# Designing a minibinder against a Bacteroidota DUF1801 protein

The target is a DUF1801 domain-containing protein from Bacteroidota. The site combines strands bearing several tyrosines with loops rich in lysine and arginine.

Target sequence: MAGTANKTVETAENAFDFIRTVVNDTRREDSLRLIAIIRSETGLEPRMWGTNIVGFGRYHYRYDSGHEGDAPRIGFSPRKHELVLYLAADFEGRAALLHDLGRHRSGKACVYLKKLADADEQVLRKMIAATVDWTRKHYPEGDR

The starting design is a helical minibinder of 81 residues: SEEEKAMKKLAKKFVKEFDDAGDDDDAMKEVIKKAAKVVKKLAKKFGKSPKDIVEELNKAMRHEGSEFSDDALKELYKELQ

The two are predicted to dock like this:
Amino acid sequence: MAGTANKTVETAENAFDFIRTVVNDTRREDSLRLIAIIRSETGLEPRMWGTNIVGFGRYHYRYDSGHEGDAPRIGFSPRKHELVLYLAADFEGRAALLHDLGRHRSGKACVYLKKLADADEQVLRKMIAATVDWTRKHYPEGDR
Amino acid sequence: SEEEKAMKKLAKKFVKEFDDAGDDDDAMKEVIKKAAKVVKKLAKKFGKSPKDIVEELNKAMRHEGSEFSDDALKELYKELQ
């Protein structure tokens, strides 16, 4: 799994309209800042995926099982108590960057930040760039 | 299949419960204890190891836009022992 939610589909919903509905002021402002950071690092525009994921870019995957679908190359979801970032699981140097990221929780692909200020922004930018580069290398027929 | 449908339903439930717990350590511990009980029940029901059920559940949670964090998995496996 390339670090994105597989059940989601791109929707016609406006990402900024969704962010306006985020009640927590810090999470809403962090979401807007995160959009700016991702646009700056990638040149990709935000799109809604499912009900609550802001995704950037798009690629098509096919598993050996025959299961297939589309996913954003990178994304995030402002949740009730934290931000969930959907970053690639397998880019080179990921463990070292996570070590330097600041206060977070993580699993295989998800990175959880209570607030953006907990993260070192330059480390975050490197992880974002690495994620998109990794997905473009492995899924070159995508987005636009 | 019956197992896949059960996993999808449980994944939606646990994603919501983890989201509700946030950074509340006591709430998170309770969610993990609940997950352990469900894993034990399903392992018996489907004739699989608890580890296999945890992996299936975590895979289903990723399809719902979440997953157990590494620390949550450690606590879950601790509860399963």

All structures and binding outcomes here are computational predictions, and none comes from an assay.

The end of the binder's first helix and the following loop face target Arg79, Lys80, His81 and Lys114. The loop between its third and fourth helices, here called the central loop, lies along target Ser106 to Tyr112. Each candidate is made from the best design so far, the reference, and compared with it. Mutations are always in the binder.

## The central loop and the neighboring first helix

The first candidate combines Glu64→Asp and Gly65→Glu. Glu64, at the end of helix 3, only grazes target Lys7 and Arg79, while Gly65 in the central loop hydrogen-bonds through its backbone to target Arg79 and Tyr86. The pair is predicted to impair binding and is dropped. No reliable bound arrangement emerges. A side chain at position 65 may disturb the backbone bonds, but the two mutations cannot be separated here.

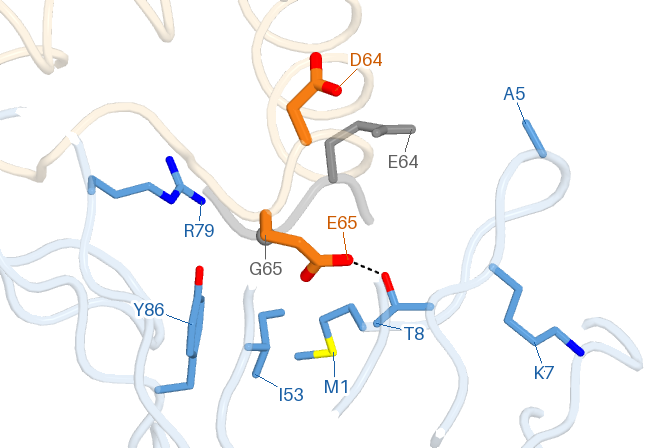
Glu64→Asp and Gly65→Glu near target Lys7, Arg79 and Tyr86, with old side chains in gray, new ones in orange and target residues in blue. Only one of the repeated predictions is pictured each time, with dashes for its possible hydrogen bonds; a bond that most other predictions lack is treated as absent in the text.

Glu64→Ile changes only the glutamate that brushes target Lys7 and Arg79. Its predicted affinity roughly equals that of the reference, which stays. The isoleucine skims target Thr8 and Arg79, and binder Asp70 gains contact with target Gly107. The negative charge at this peripheral position seems to contribute little.

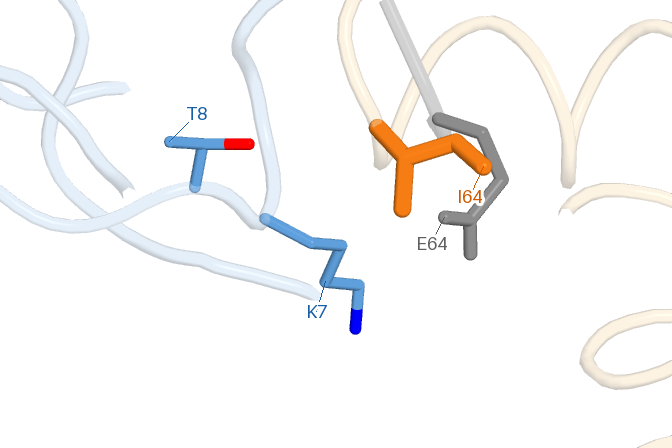
Glu64→Ile beside target Lys7 and Thr8.

Next, Val15→Thr comes with Glu67→Lys. Val15 in helix 1 just reaches target Arg79. Glu67 in the central loop rests against target Gly107, Lys108 and Cys110, hydrogen-bonds to the backbone of Lys108, Ala109 and Cys110, and bonds through its own backbone to target Tyr112. The computed interface is far worse than the reference's, with no dependable placement. A carboxylate can accept hydrogen bonds from backbone NH groups and lysine cannot, a plausible cause, though Thr15 may contribute.

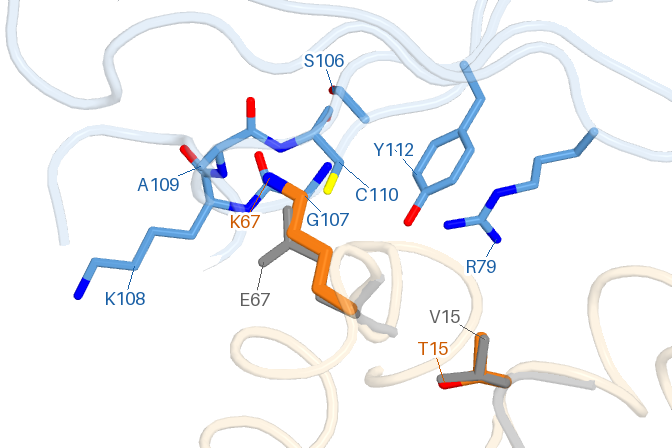
The Val15→Thr, Glu67→Lys variant laid onto the earlier design's pose, with target Arg79, Ser106 to Cys110, and Tyr112.

Val15→Leu enlarges the helix 1 residue at the fringe of target Arg79. This variant is predicted to bind less favorably than the reference. Its position on the target is uncertain, and the valine's faint contact does not explain the loss.

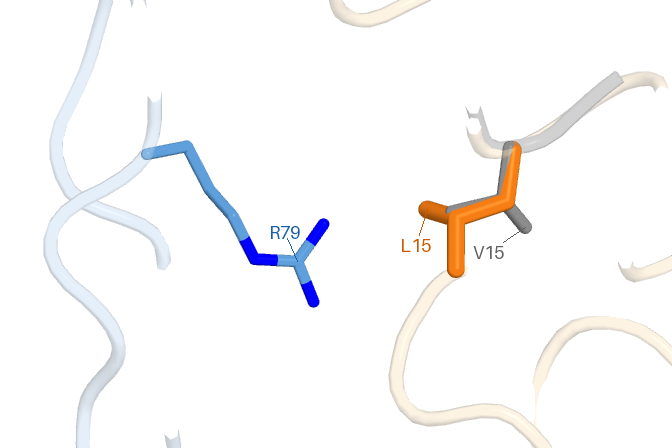
Val15→Leu next to target Arg79.

Ser66→Met replaces a central loop serine that scarcely meets target Cys110 and Tyr112. It is predicted to improve binding greatly and becomes the reference. Met66 lies against target Arg79 and Tyr112, and the backbone of binder Glu64 gains a hydrogen bond to that arginine, although binder Arg62 leaves target Lys108. The long, flexible, nonpolar side chain probably fills space that serine leaves open between the aromatic ring and the arginine.

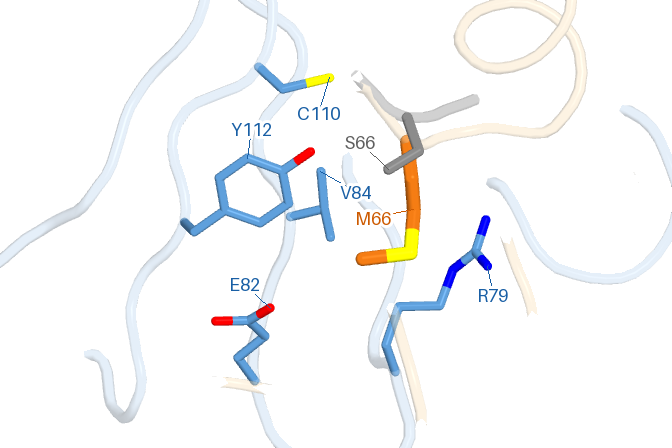
Ser66→Met among target Arg79, Val84, Cys110 and Tyr112.

## Facing the target's basic loops

Asp20→Leu is paired with Gly22→Asp. Asp20 in helix 1 forms a salt bridge with target Lys80 and a backbone hydrogen bond to target His81, which Gly22 in the following loop lightly touches. Predicted affinity trails that of the reference by a wide margin, and no convincing complex forms. Leucine cannot keep the salt bridge, and aspartate may fit poorly in place of glycine; either could be responsible.

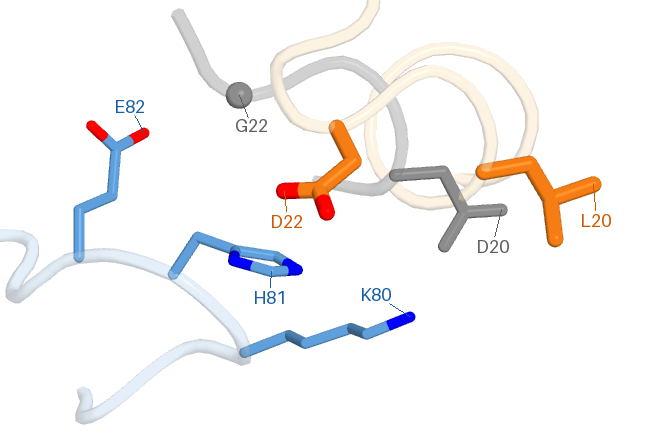
Asp20→Leu and Gly22→Asp by target Lys80, His81 and Glu82.

Asp23→Tyr and Glu67→Gln replace two acids. Asp23, in the loop after helix 1, forms a salt bridge with target Lys114, while Glu67 holds the target backbone from Lys108 to Cys110. The modelled interface is much poorer than the reference's, and the binder cannot be placed with confidence. Glutamine has glutamate's shape but trades an acceptor oxygen for a donor group, which could weaken that hold. Losing the salt bridge could matter just as much.

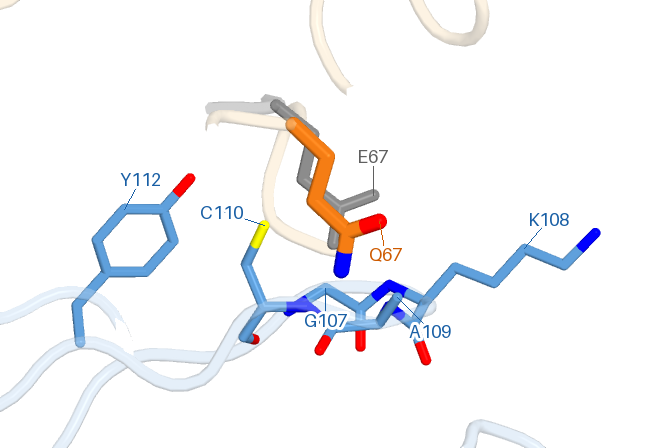
Glu67→Gln, overlaid on the earlier design's pose, with target Gly107 to Cys110 and Tyr112.

Ser69→Asp alters a central loop residue in marginal contact with target Arg105, Ser106 and Gly107. In simulations of the complex, this variant is predicted to bind more favorably than the reference, so Asp69 is carried forward with Met66. The aspartate settles against target Arg105, Ser106 and Tyr112 and forms a salt bridge with the arginine, while binder Arg62 returns to target Lys108. Giving a nearby positive charge a partner is the likely benefit.

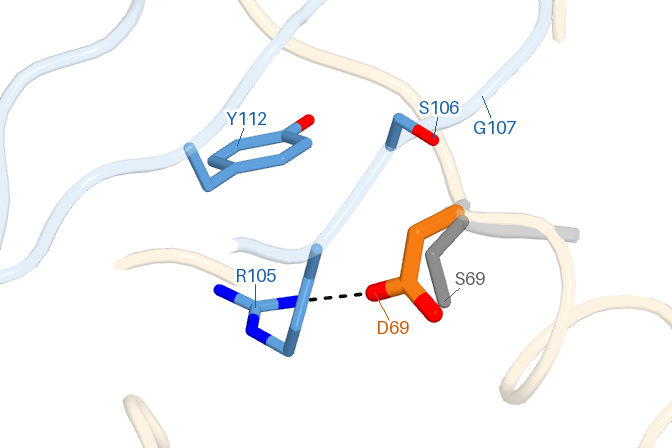
Ser69→Asp with target Arg105, Ser106, Gly107 and Tyr112.

Glu4→Lys and Asp20→Arg reverse two charges in helix 1. Glu4 touches and hydrogen-bonds to target His67, and Asp20 engages target Lys80 and His81. The combination appears in the prediction to impair binding severely. Lys4 still touches the histidine without the hydrogen bond, and Arg20 merely grazes target His81. The binder shifts, taking its Phe18 off target Tyr112 and its Met66 off both target Arg79 and Tyr112. Repulsion between Arg20 and target Lys80 is a reasonable suspect, though it is not isolated.

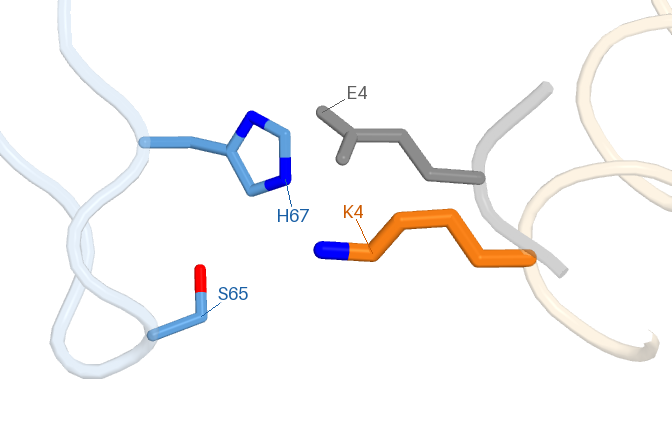
Glu4→Lys near target Ser65 and His67.

Asp23→Tyr is now tried alone, replacing the salt bridge partner of target Lys114. Its computed affinity falls far below that of the reference, with no trustworthy bound structure. In this background, tyrosine apparently cannot make up for the lost ion pair. The earlier loss with Asp23→Tyr and Glu67→Gln therefore cannot be assigned to the glutamine.

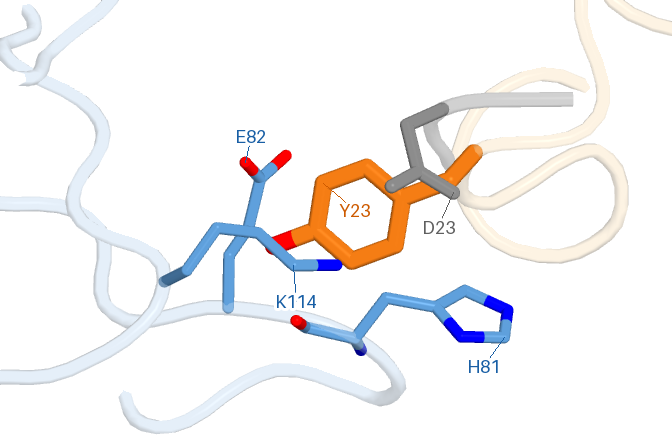
Asp23→Tyr, superimposed on the earlier design's pose, with target His81, Glu82 and Lys114.

## The third helix and the loop after the first

Lys59→Phe puts an aromatic ring in helix 3, where the lysine leans on target Tyr63. The predicted interface is worse than the reference's. Phe59 reaches target Tyr61, Tyr63 and His67, binder Asp19 gains a salt bridge with target Arg79, and the backbones of binder Arg62 and Met66 bond to target Tyr86. Arg62 also escapes the like charge of target Lys108. However, binder Phe18 loses target Tyr112, and binder Asp20 loses its backbone bond to target His81. Those losses may outweigh the gains.

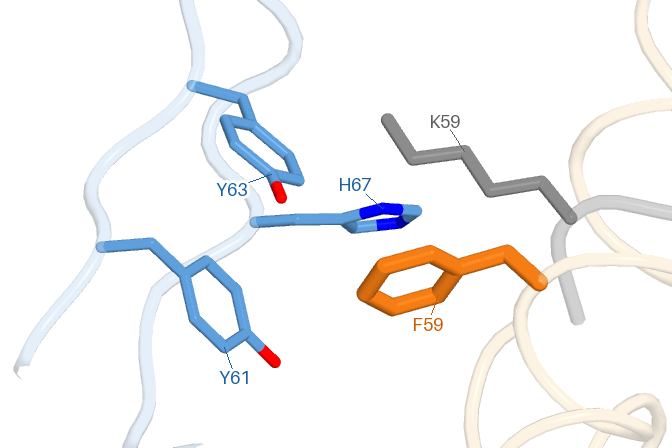
Lys59→Phe beside target Tyr61, Tyr63 and His67.

Lys59→Ala trims away most of the side chain that meets target Tyr63. In the modelled complex, the variant binds about as favorably as the reference and is not adopted. Alanine makes no lasting contact with the target, suggesting that the lysine's contact is worth little.

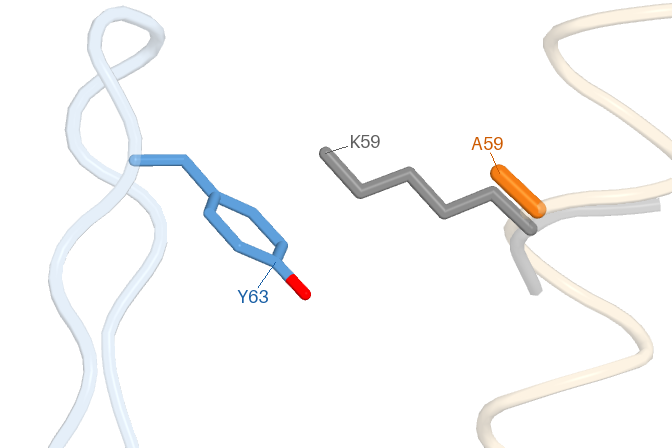
Lys59→Ala opposite target Tyr63.

Asp23→Tyr and Lys59→Phe now come together, replacing the partners of target Lys114 and Tyr63, respectively. The pair is predicted to improve binding, and both join Met66 and Asp69 in the reference. Tyr23 nestles among target His81, Glu82, Arg105 and Lys114 and hydrogen-bonds to Glu82, while Phe59 rests on target Tyr63 only. Each mutation is unfavorable alone, so the gain belongs to the combination. Perhaps the two rings together support a seating that neither supports alone, but the contacts do not show why.

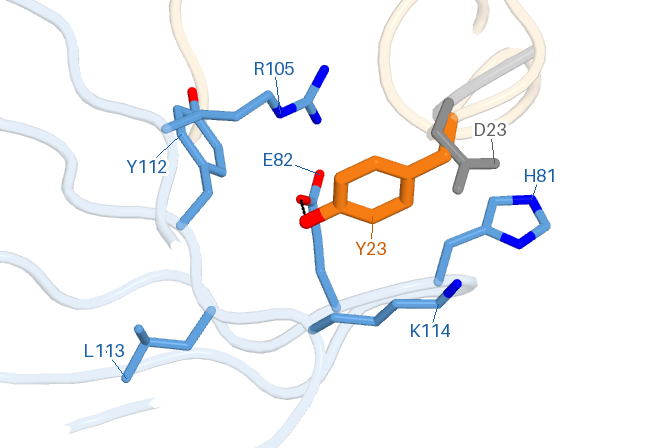
Asp23→Tyr among target His81, Glu82, Arg105 and Lys114.

Glu4→Asp accompanies Gly22→Leu. In this reference, Glu4 only brushes target His67, and Gly22 skims target His81 and Arg105. The expected affinity lags far behind the reference's. Asp4 has no persistent contact, while Leu22 presses against target Glu82, Arg105 and Tyr112. Binder Asp19 loses its contacts with target Arg79 and the Lys80 backbone, and binder Asp20 loses its bond to target His81. The leucine may wedge the end of helix 1 away, though Asp4 could share the blame.

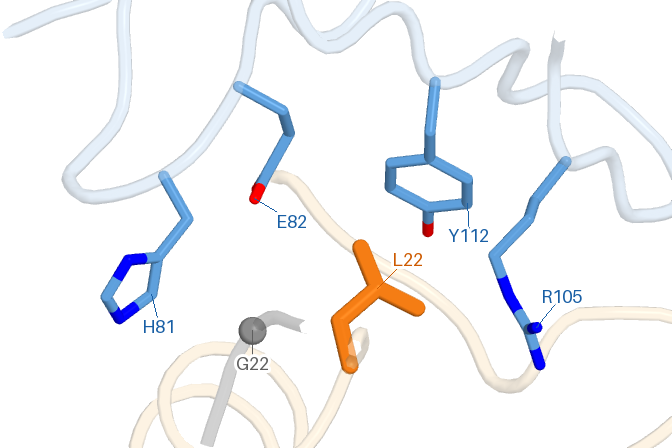
Gly22→Leu with target His81, Glu82, Arg105 and Tyr112.

## Side chains and backbone in the two contact loops

Lys12→His is combined with Glu67→Arg. Lys12 in helix 1 has no stable target partner, whereas Glu67 bonds to the target backbone from Lys108 to Cys110. The computed interface is far worse than the reference's, and no clear binding mode emerges. As with lysine at position 67, a positive hydrogen-bond donor probably suits this loop poorly, although His12 is not tested separately.

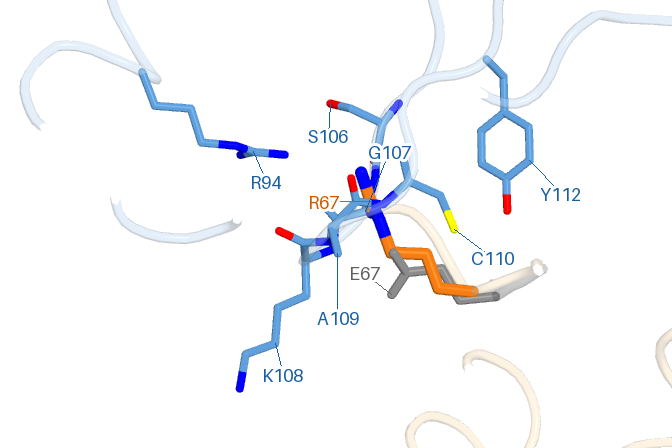
Glu67→Arg, laid onto the earlier design's pose, with target Arg94, Ser106 to Cys110, and Tyr112.

Gly65→Ser adds a small side chain where the central loop's backbone bonds to target Tyr86. From simulations, this variant is expected to bind less favorably than the reference. Ser65 keeps that bond and adds one to target Arg79, which also gains a salt bridge with binder Asp19, so the contacts do not explain the result. The loop may need a backbone shape that glycine adopts most easily, which would also fit the candidate containing Gly65→Glu.

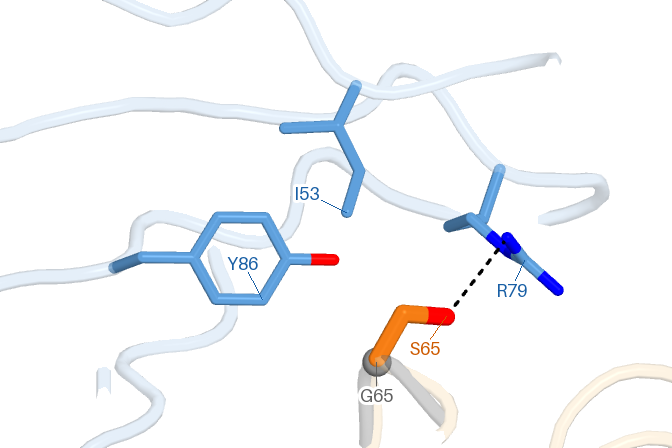
Gly65→Ser near target Ile53, Arg79 and Tyr86.

Phe59→Tyr and Glu67→Trp change the ring resting on target Tyr63 and the acid held against target Gly107 to Cys110. Together they are predicted to weaken binding sharply, leaving no reliable docked structure. Tryptophan is bulky and cannot reproduce a carboxylate's hydrogen bonds, making it the likelier cause, but the added hydroxyl at position 59 cannot be ruled out.

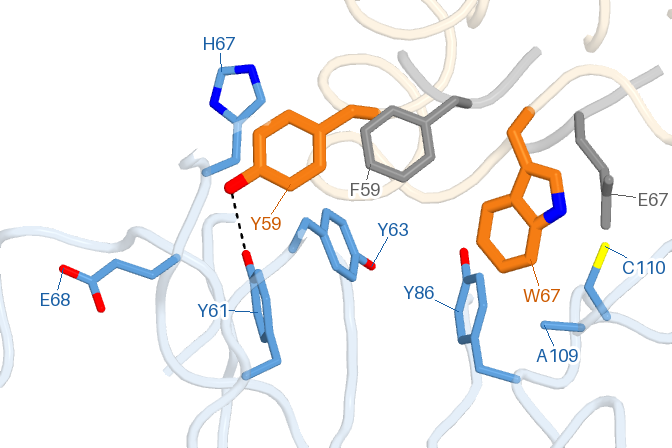
Phe59→Tyr and Glu67→Trp with target Tyr61, Tyr63, His67, Tyr86, Ala109 and Cys110.

Met66→Phe and Asp69→Ala both alter the central loop. Met66 now lies against target Arg79, Val84 and Tyr112, while Asp69 pairs with target Arg105 and touches Ser106 and Tyr112. Predicted affinity is far below the reference's, and the binder's placement is unresolved. Alanine gives up the salt bridge, and a rigid ring may not fit where methionine can bend, but their shares of the loss are unknown.

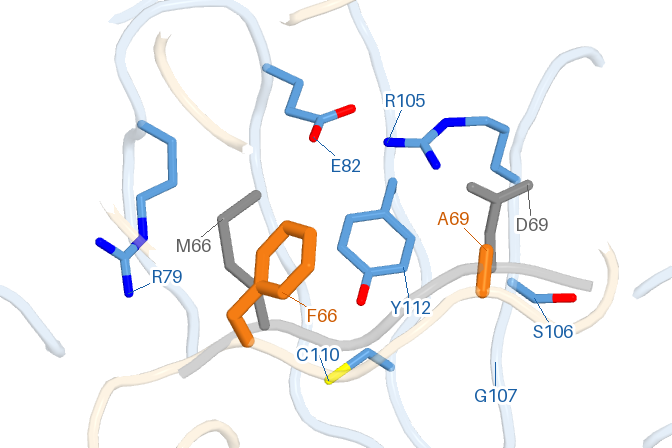
Met66→Phe and Asp69→Ala near target Arg79, Arg105, Ser106 and Tyr112.

Gly22→Gln changes only the loop glycine that lightly touches target His81 and Arg105. The modelled interface is worse than the reference's. Gln22 contacts target His81 and Glu82 and hydrogen-bonds to target Arg105, but binder Tyr23 loses that arginine, and binder Asp19 loses target Arg79 and the Lys80 backbone. As with leucine, a side chain here seems to make its contacts at its neighbors' expense.

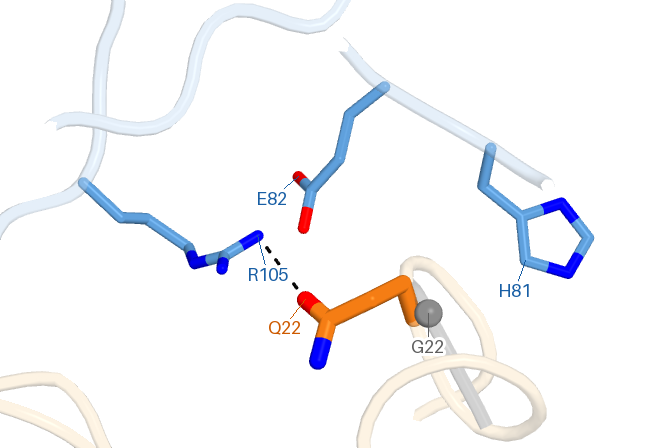
Gly22→Gln beside target His81, Glu82 and Arg105.

## The whole interface

The best design carries Asp23→Tyr, Lys59→Phe, Ser66→Met and Ser69→Asp. It is predicted to bind far better than the starting design, and its interface is modelled with confidence.

Final sequence: SEEEKAMKKLAKKFVKEFDDAGYDDDAMKEVIKKAAKVVKKLAKKFGKSPKDIVEELNFAMRHEGMEFDDDALKELYKELQ

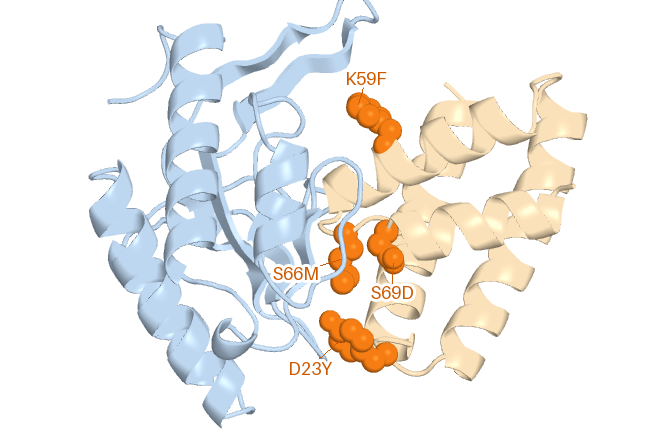
The whole final complex, with the target in pale blue, the binder in pale orange and side chains that differ from the start as orange spheres.

The predictions favor a central loop with glycine at binder position 65, a flexible nonpolar methionine at 66 against target Arg79, Val84 and Tyr112, and an acid at 69 for target Arg105. They also favor keeping binder Glu67 against the target backbone from Lys108 to Cys110, and binder Asp19 and Asp20 against target Arg79 to His81. That evidence is less direct, since Glu67 and Asp20 are only replaced alongside other mutations and Asp19 is never changed.

Aromatic rings are favored at binder positions 23 and 59 as a pair, with tyrosine by target Glu82 and Lys114 and phenylalanine on target Tyr63. The predictions argue against introducing either ring alone, adding side chains at binder Gly22 or Gly65, enlarging binder Val15 to leucine, or placing positive charges at binder positions 20 and 67. On this target, new contacts appear most useful when they leave the end of helix 1 and the central loop seated.